# Shaping a nanobody interface against MsrB

A surface that mixes aromatic rings, small polar groups and charged side chains poses a chemical problem: a binder must cover the nonpolar parts without leaving polar groups stripped of water and unpaired. This site on the bacterial peptide methionine sulfoxide reductase MsrB, an enzyme that repairs oxidized methionine, presented such a mixture across its strands and loops. All structures and binding effects described here were predicted by computation, and none was measured.

Target sequence: MTRAFLFAAALLAALPAAAQTTAKRSDADLRRALTPLQYEVTQHAATETPFRNAFWDNHRAGIYVDIVSGEPLFSSLDKFDSGTGWPSFTRPLEPTNIKQNVDRELGMVRTEVRSTHANSHLGHLFDDGPAPTGLRYCINSASLRFVPVDSLQALGYGKYAAAFKAKR

Starting nanobody: EVQLVESGGGLVQAGGSLRLFCAASGFTISDDDIAWLRQAPGKRREWVALILPDGSTLYADSVKDRFTISRDNAKNTVSLQMNSLKPEDTAIYFCARPYEGMSFLWGQGTQVTVSS

Predicted complex (target, then binder):
Amino acid sequence: MTRAFLFAAALLAALPAAAQTTAKRSDADLRRALTPLQYEVTQHAATETPFRNAFWDNHRAGIYVDIVSGEPLFSSLDKFDSGTGWPSFTRPLEPTNIKQNVDRELGMVRTEVRSTHANSHLGHLFDDGPAPTGLRYCINSASLRFVPVDSLQALGYGKYAAAFKAKR
Amino acid sequence: EVQLVESGGGLVQAGGSLRLFCAASGFTISDDDIAWLRQAPGKRREWVALILPDGSTLYADSVKDRFTISRDNAKNTVSLQMNSLKPEDTAIYFCARPYEGMSFLWGQGTQVTVSS
Repeated sequence: MTRAFLFAAALLAALPAAAQTTAKRSDADLRRALTPLQYEVTQHAATETPFRNAFWDNHRAGIYVDIVSGEPLFSSLDKFDSGTGWPSFTRPLEPTNIKQNVDRELGMVRTEVRSTHANSHLGHLFDDGPAPTGLRYCINSASLRFVPVDSLQALGYGKYAAAFKAKR
Repeated sequence: EVQLVESGGGLVQAGGSLRLFCAASGFTISDDDIAWLRQAPGKRREWVALILPDGSTLYADSVKDRFTISRDNAKNTVSLQMNSLKPEDTAIYFCARPYEGMSFLWGQGTQVTVSS
């Protein structure tokens, strides 16, 4: 009976483009899709090595999206060299895609930041940043995928392209 | 208690050399990443060099091939050999230990002044 092949082919064609959605994934799917470092950072709040990560010194124009969900998080327009060895931003690109957890341990107040839809650990928020916000979103590169400005339209992020047309 | 203490700073002529030292107490320096950073007057702190527990080293482009970070496990110290010094290298130099939550343990700093 050849009807089982048509059903299987229809299921494969119906698979969502999970890298372009905010759908939650199983732990098994995450372990397959992510490198060990990406998994430990996003799922278990590990901190990557400073100065030895993909984006601490990335100066290319574009946006940074969640490695799990693809949800937009930060823009190169808000990126600055913090001197700390992790990519740092003065504000989020999409504030509704960032959530904060305050941690008061060992007499210190630390603000963890996570993505809203994937709930990935991203990094920490500090109040020692530069103008205009005074804030430093200190983010693990392992939680991010970089989308260069030339790829925004093709990858479904075209709504952000206009901000780069005025850049000097 | 856990501390990092820098030493070896001073005044040196352009083209000269200087060696800085970072002594650790309260922890074993070979178990951690150790960085050198510097801060020039009126500027933000910037990274200079990093040594990892496996002995790997990384350098900022501005100091590559002129500076060498190394570790002496017997003395529980990290050092920074600075050659071909330029006036632009004038800064307070700090050693630092990165730790969880994207924080650093800092030393007090040592002044390096490079005269032209």

Residues were numbered sequentially along each chain, without an antibody numbering scheme. In the starting model, the binder's CDR3 reached target residues including P50, W86 and R110, its CDR2 lay against target R52, and its framework met target F51, W56 and D81. Each candidate was made from the current lead, the best design so far, and compared with it.

## M102P

The first change put proline in place of binder M102, a CDR3 residue nestled among target W86, G123, F126, C138, I139 and N140. Computed binding went down, and the starting design remained the lead. No reliable pose emerged. Proline probably lacked the reach to fill this pocket, and its ring may have constrained the loop.

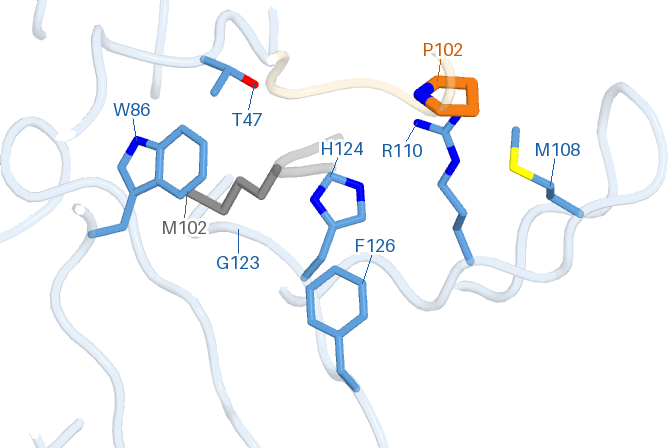
M102P laid onto the earlier design's pose near target W86, G123 and F126, with the old side chain in gray, the new one in orange and target residues in blue. These views use one predicted model apiece and draw its polar contacts as dashes; the text follows the consensus of the predictions, so the two can differ.

## L52D

Binder L52 in CDR2, which only grazed target T49 and R52, was changed to aspartate. The candidate came out ahead in the prediction and became the current lead. D52 formed a salt bridge with target R52, while binder L50 gained contact with target T49 and binder F104 with target P50. Exchanging an underused hydrophobic group for a complementary charge was the likely benefit.

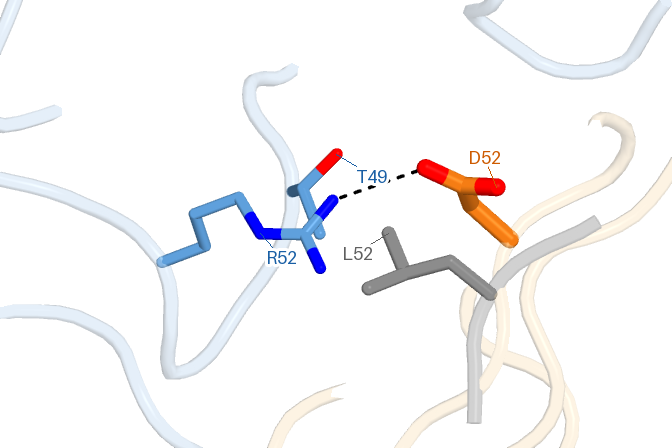
L52D beside target T49 and R52.

## S103F

Phenylalanine replaced binder S103, a CDR3 residue in faint contact with target W86 and F126. This candidate was inferior by the score and was set aside. The ring settled against target F51 and T84 in a shifted pose. Some contacts appeared elsewhere, but binder R44 lost its hydrogen bond to target D81, binder W47 left target W56, and binder M102 left target W86. Accommodating the ring apparently cost more than it returned.

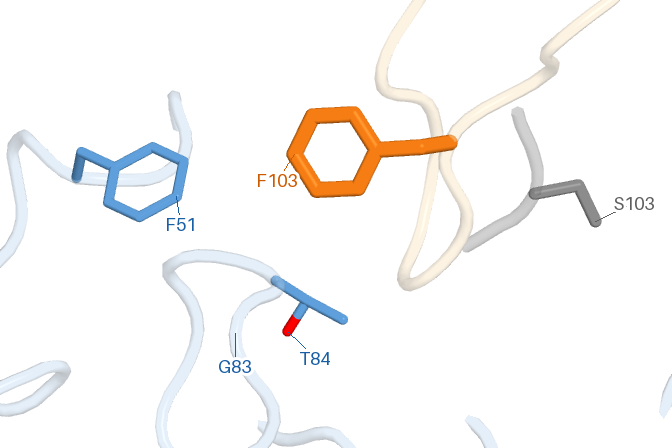
S103F near target F51, G83 and T84, with the old binder laid onto the new pose.

## L58K

Binder L58 in CDR2 rested against target R52 and was changed to lysine. Computed binding stayed about level, so leucine was kept. K58 donated a hydrogen bond to the backbone of target F51, binder L50 reached target R52, and binder E100 gained hydrogen bonds to target T47. Placing a positive charge near an arginine may have offset these additions.

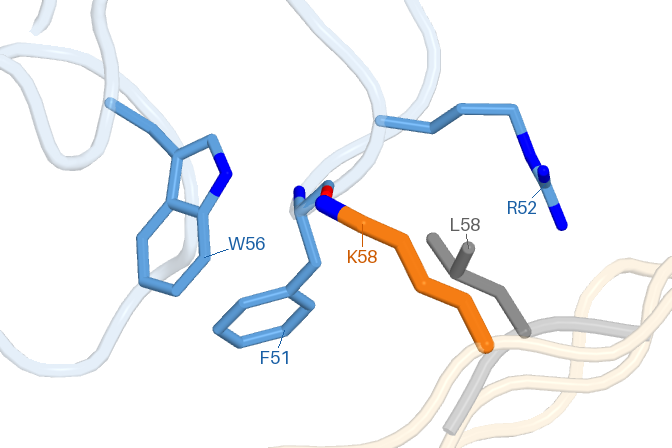
L58K with target F51, R52 and W56.

## G101D

Aspartate was introduced at binder G101 in CDR3, whose backbone had been hydrogen-bonded to target T47. The change was expected to enhance affinity and joined L52D in the current lead. D101 made a salt bridge with target R110 and lay against target H124, to which it also formed a backbone hydrogen bond. The backbone of binder E100 took over the bond to T47, although binder F104 lost contact with target P50. The new charge pair probably helped to anchor the loop.

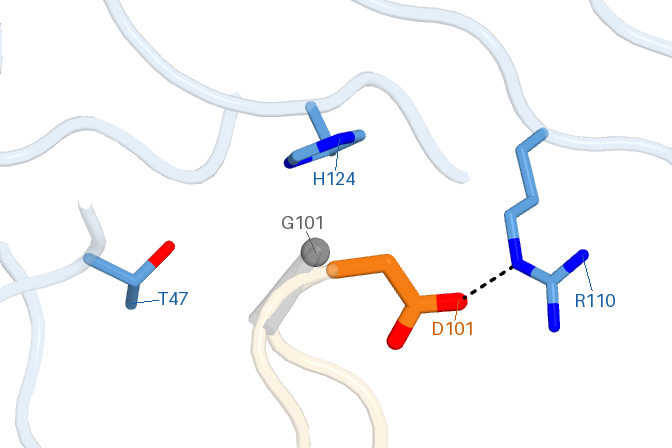
G101D among target T47, R110 and H124.

## D33L

In CDR1, binder D33 lay at the edge of contact with target T49 and P50 and was changed to leucine. Computed binding fell sharply, and the change was dropped. L33 leaned on P50, while binder L50 left T49 and P50 for target F51. A new salt bridge between binder R44 and target D81 did not compensate. The position may have needed a polar group, though the contacts alone did not explain so large a loss.

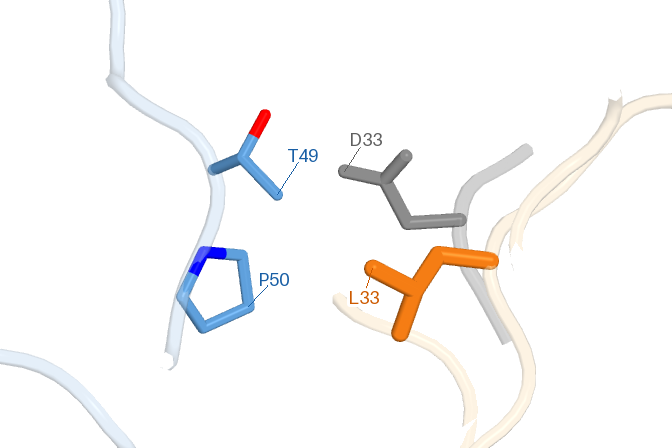
D33L next to target T49 and P50.

## M102F

Binder M102, whose pocket contacts in the current lead also included target T47, was changed to phenylalanine. The candidate came out far behind in the prediction. The ring touched all the same target residues and added H124, but neighboring binder D101 lost both its packing and its backbone hydrogen bond with H124. A rigid, bulky ring probably crowded a space that suited flexible methionine.

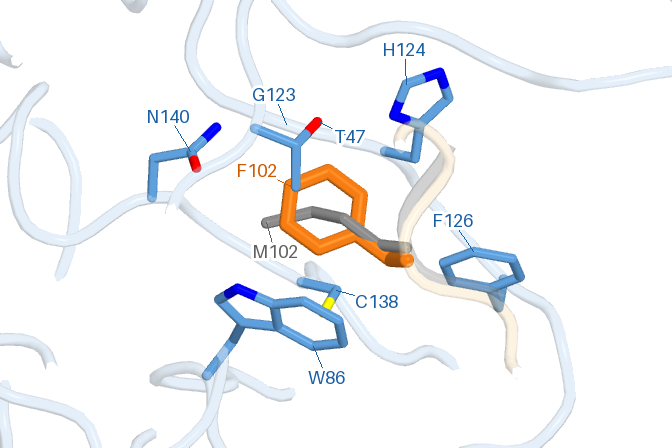
M102F among target W86, H124, F126 and C138.

## D33H

Histidine was next placed at binder D33, on the fringe of target T49 and P50. The prediction was essentially unchanged, and aspartate stayed. H33 rested against T49, and binder L50 again lost contact with T49 and P50. Because that loss was tolerated here, it was unlikely to explain the leucine result by itself. A preference for polarity at position 33 fitted both candidates better.

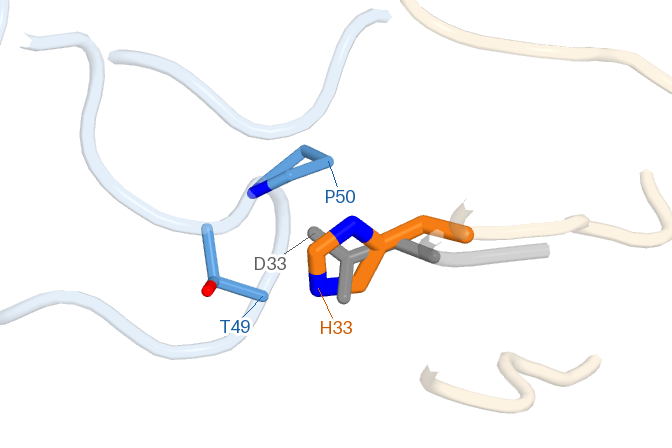
D33H next to target T49 and P50.

## F104H

Binder F104 in CDR3 covered target T84 and W86 and was changed to histidine. This was expected to reduce affinity, and it was not retained. H104 kept both contacts and added a hydrogen bond to the T84 backbone. Binder R44 also gained a salt bridge with target D81, and binder S103 met target F126. The smaller, more polar ring may have paid a price for shedding water that these gains could not cover.

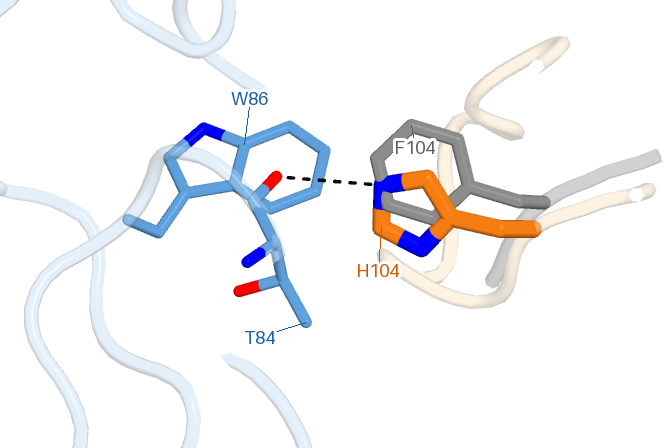
F104H against target T84 and W86.

## D101Q

Glutamine replaced binder D101, the partner of target R110 and H124. By the score, the candidate was far inferior to the current lead. Q101 still touched both residues, but an ordinary hydrogen bond replaced the salt bridge, and the backbone bond to H124 disappeared. Binder E100 lost its bond to target T47, and binder M102 lost contact with target F126. The longer, neutral side chain seemed to unsettle this whole stretch of CDR3.

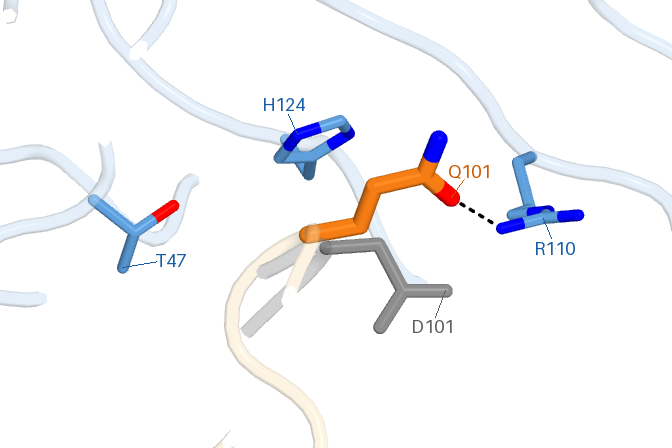
D101Q with target T47, R110 and H124.

## S56V

Binder S56 in CDR2, which only brushed target R52, was changed to valine. The candidate came out about even in the prediction, leaving the lead as it was. V56 was equally marginal to the interface, so its added nonpolar surface presumably found little to cover.

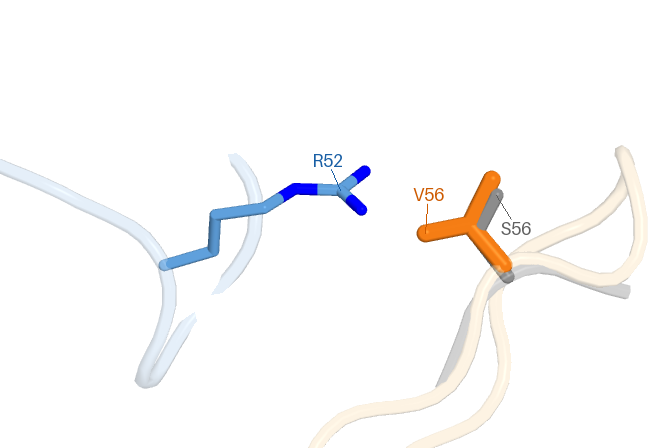
S56V near target R52.

## S56N

The same binder serine, on the outskirts of target R52, was then changed to asparagine. Computed binding hardly moved, and serine was retained. N56 made no closer contact, and binder R44 lost its hydrogen bond to the backbone of target D81 without an evident penalty. Side chain identity appeared to matter little at position 56.

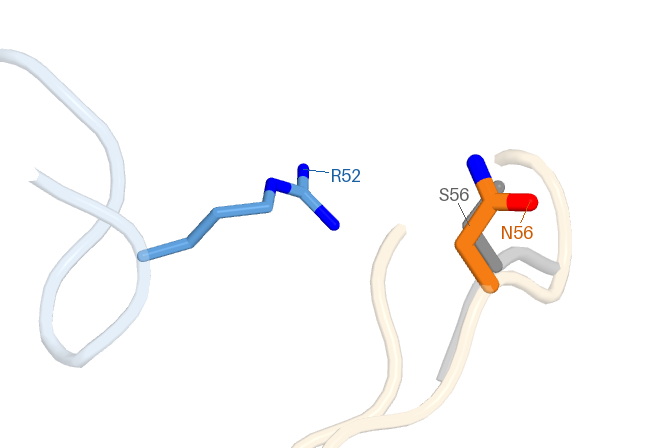
S56N near target R52.

## S103F alongside G101D

Phenylalanine was tried again at binder S103, now in a lead that carried D101 and in which the serine only skimmed target F126. Computed binding went down steeply. The candidate could not be placed on the target with confidence, so no new contacts could be assigned. Together with the earlier shift in pose, this suggested that the bound loop had little room for a large ring here.

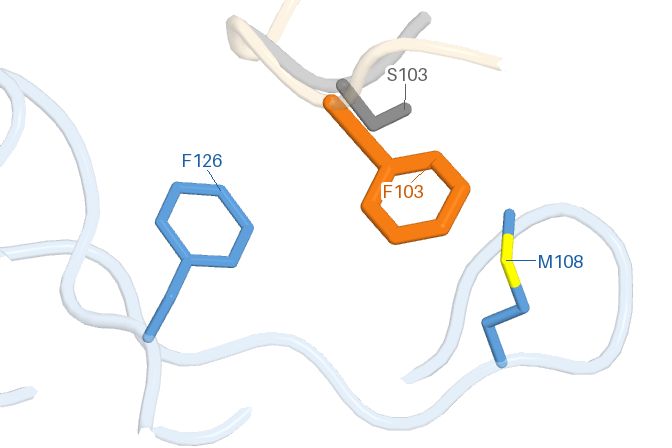
S103F near target M108 and F126.

## M102L

Leucine replaced binder M102 in the pocket lined by target W86, F126, C138 and their neighbors. The change was expected to reduce affinity greatly, and no dependable pose was found. Leucine resembles methionine in size and hydrophobicity but is branched, so the pocket probably discriminated by shape.

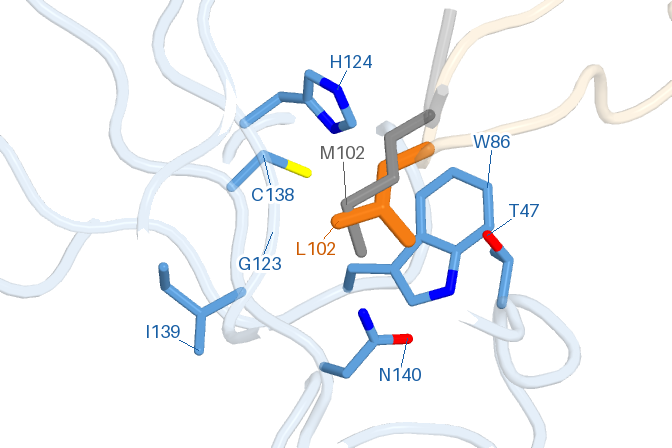
M102L among target W86, G123, C138 and N140.

## M102A

Binder M102 was then cut back to alanine, removing most of the side chain that had met target W86, F126 and C138. This candidate finished far behind in the prediction, and methionine stayed. Its pose was too uncertain to interpret, but a methyl group would presumably have left the pocket largely empty.

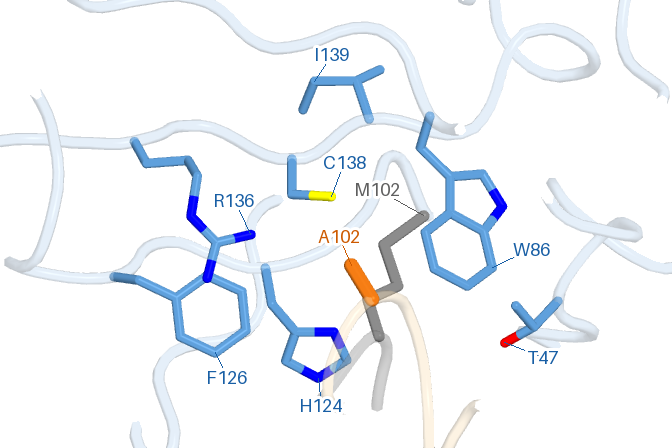
M102A among target W86, F126, C138 and I139.

## L58D

Binder L58, which in the current lead lay against target F51 and R52, was changed to aspartate. Computed binding went up, and the change was carried forward with L52D and G101D. D58 gave up F51 but stayed against R52 and formed a salt bridge with it, while the backbone of binder S56 gained a hydrogen bond to the same arginine. Since lysine had brought no gain here, negative charge was a likelier explanation than polarity alone.

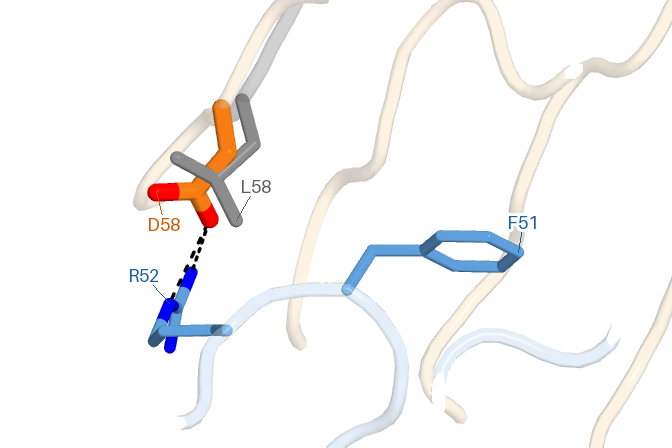
L58D beside target F51 and R52.

## D101L

Leucine took the place of binder D101, which had paired with target R110 and bonded through its backbone to target H124. The result was markedly inferior by the score, and aspartate was kept. L101 touched both residues but made neither polar interaction. Binder P98 also lost target W86, and binder E100 lost its backbone bond to target T47. As with glutamine, occupying the space was apparently no substitute for a short, charged side chain.

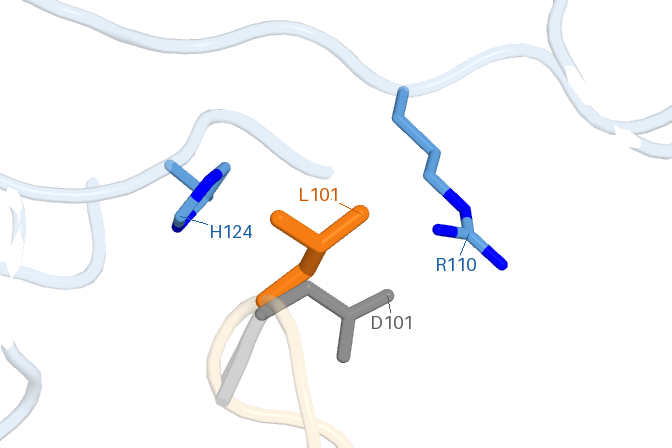
D101L with target R110 and H124.

## F104W

Binder F104, resting on target T84 and W86, was enlarged to tryptophan. Predicted affinity remained about the same, so the change was not adopted. W104 kept those contacts, reached target P50 and F51, and hydrogen-bonded to the T84 backbone, while binder D33 lost a hydrogen bond to target T49 that was present in the lead. The site seemed to accept a larger ring without rewarding it.

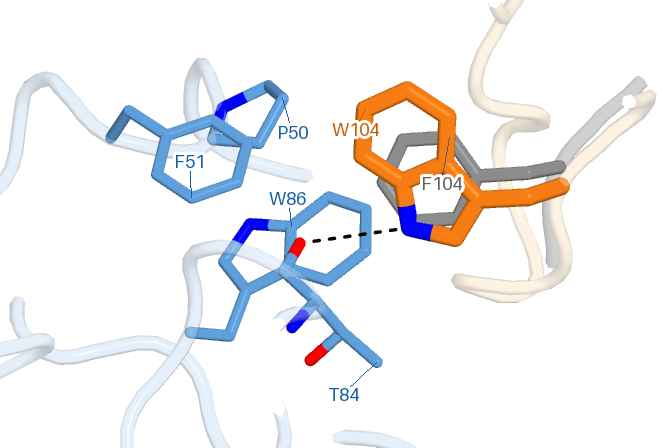
F104W among target P50, F51, T84 and W86.

## L52D, L58D and G101D together

The best design overall combined L52D, L58D and G101D. It came out far ahead of the starting nanobody in the prediction, and its interface was modelled with confidence.

Final sequence: EVQLVESGGGLVQAGGSLRLFCAASGFTISDDDIAWLRQAPGKRREWVALIDPDGSTDYADSVKDRFTISRDNAKNTVSLQMNSLKPEDTAIYFCARPYEDMSFLWGQGTQVTVSS

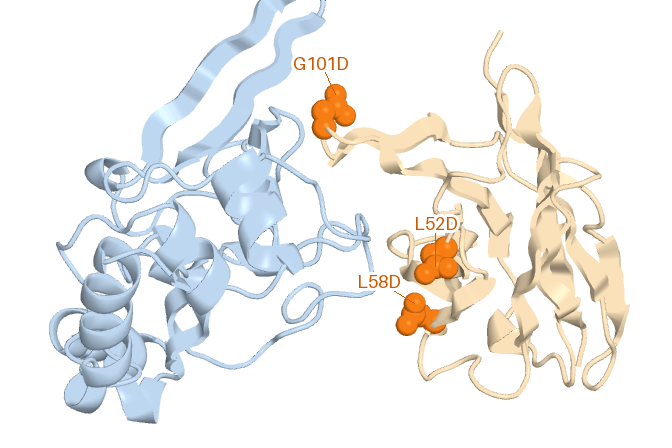
The whole final complex, with the target in pale blue, the binder in pale orange and the side chains of L52D, L58D and G101D as orange spheres.

The predictions favored a hydrophobic center flanked by acidic residues facing the target's arginines. At the center, binder position 102 called for slender, flexible methionine in the pocket around target W86, F126 and C138. Position 104 called for a largely nonpolar aromatic ring, phenylalanine or tryptophan, over target T84 and W86. Aspartate was favored at binder position 101, opposite target R110, and at positions 52 and 58, opposite target R52. Binder R44, W47, L50, P98 and E100 supplied further contacts but were never varied, while position 56 tolerated both replacements tried.

The changes to avoid, by these predictions, were shortening, branching or stiffening the binder's side chain at 102, neutralizing 101, and placing phenylalanine at 103, histidine at 104 or leucine at 33, where polar residues fared better. Added contact alone was a poor guide. Every computed gain came from placing a complementary charge beside a target arginine while leaving the methionine in its pocket.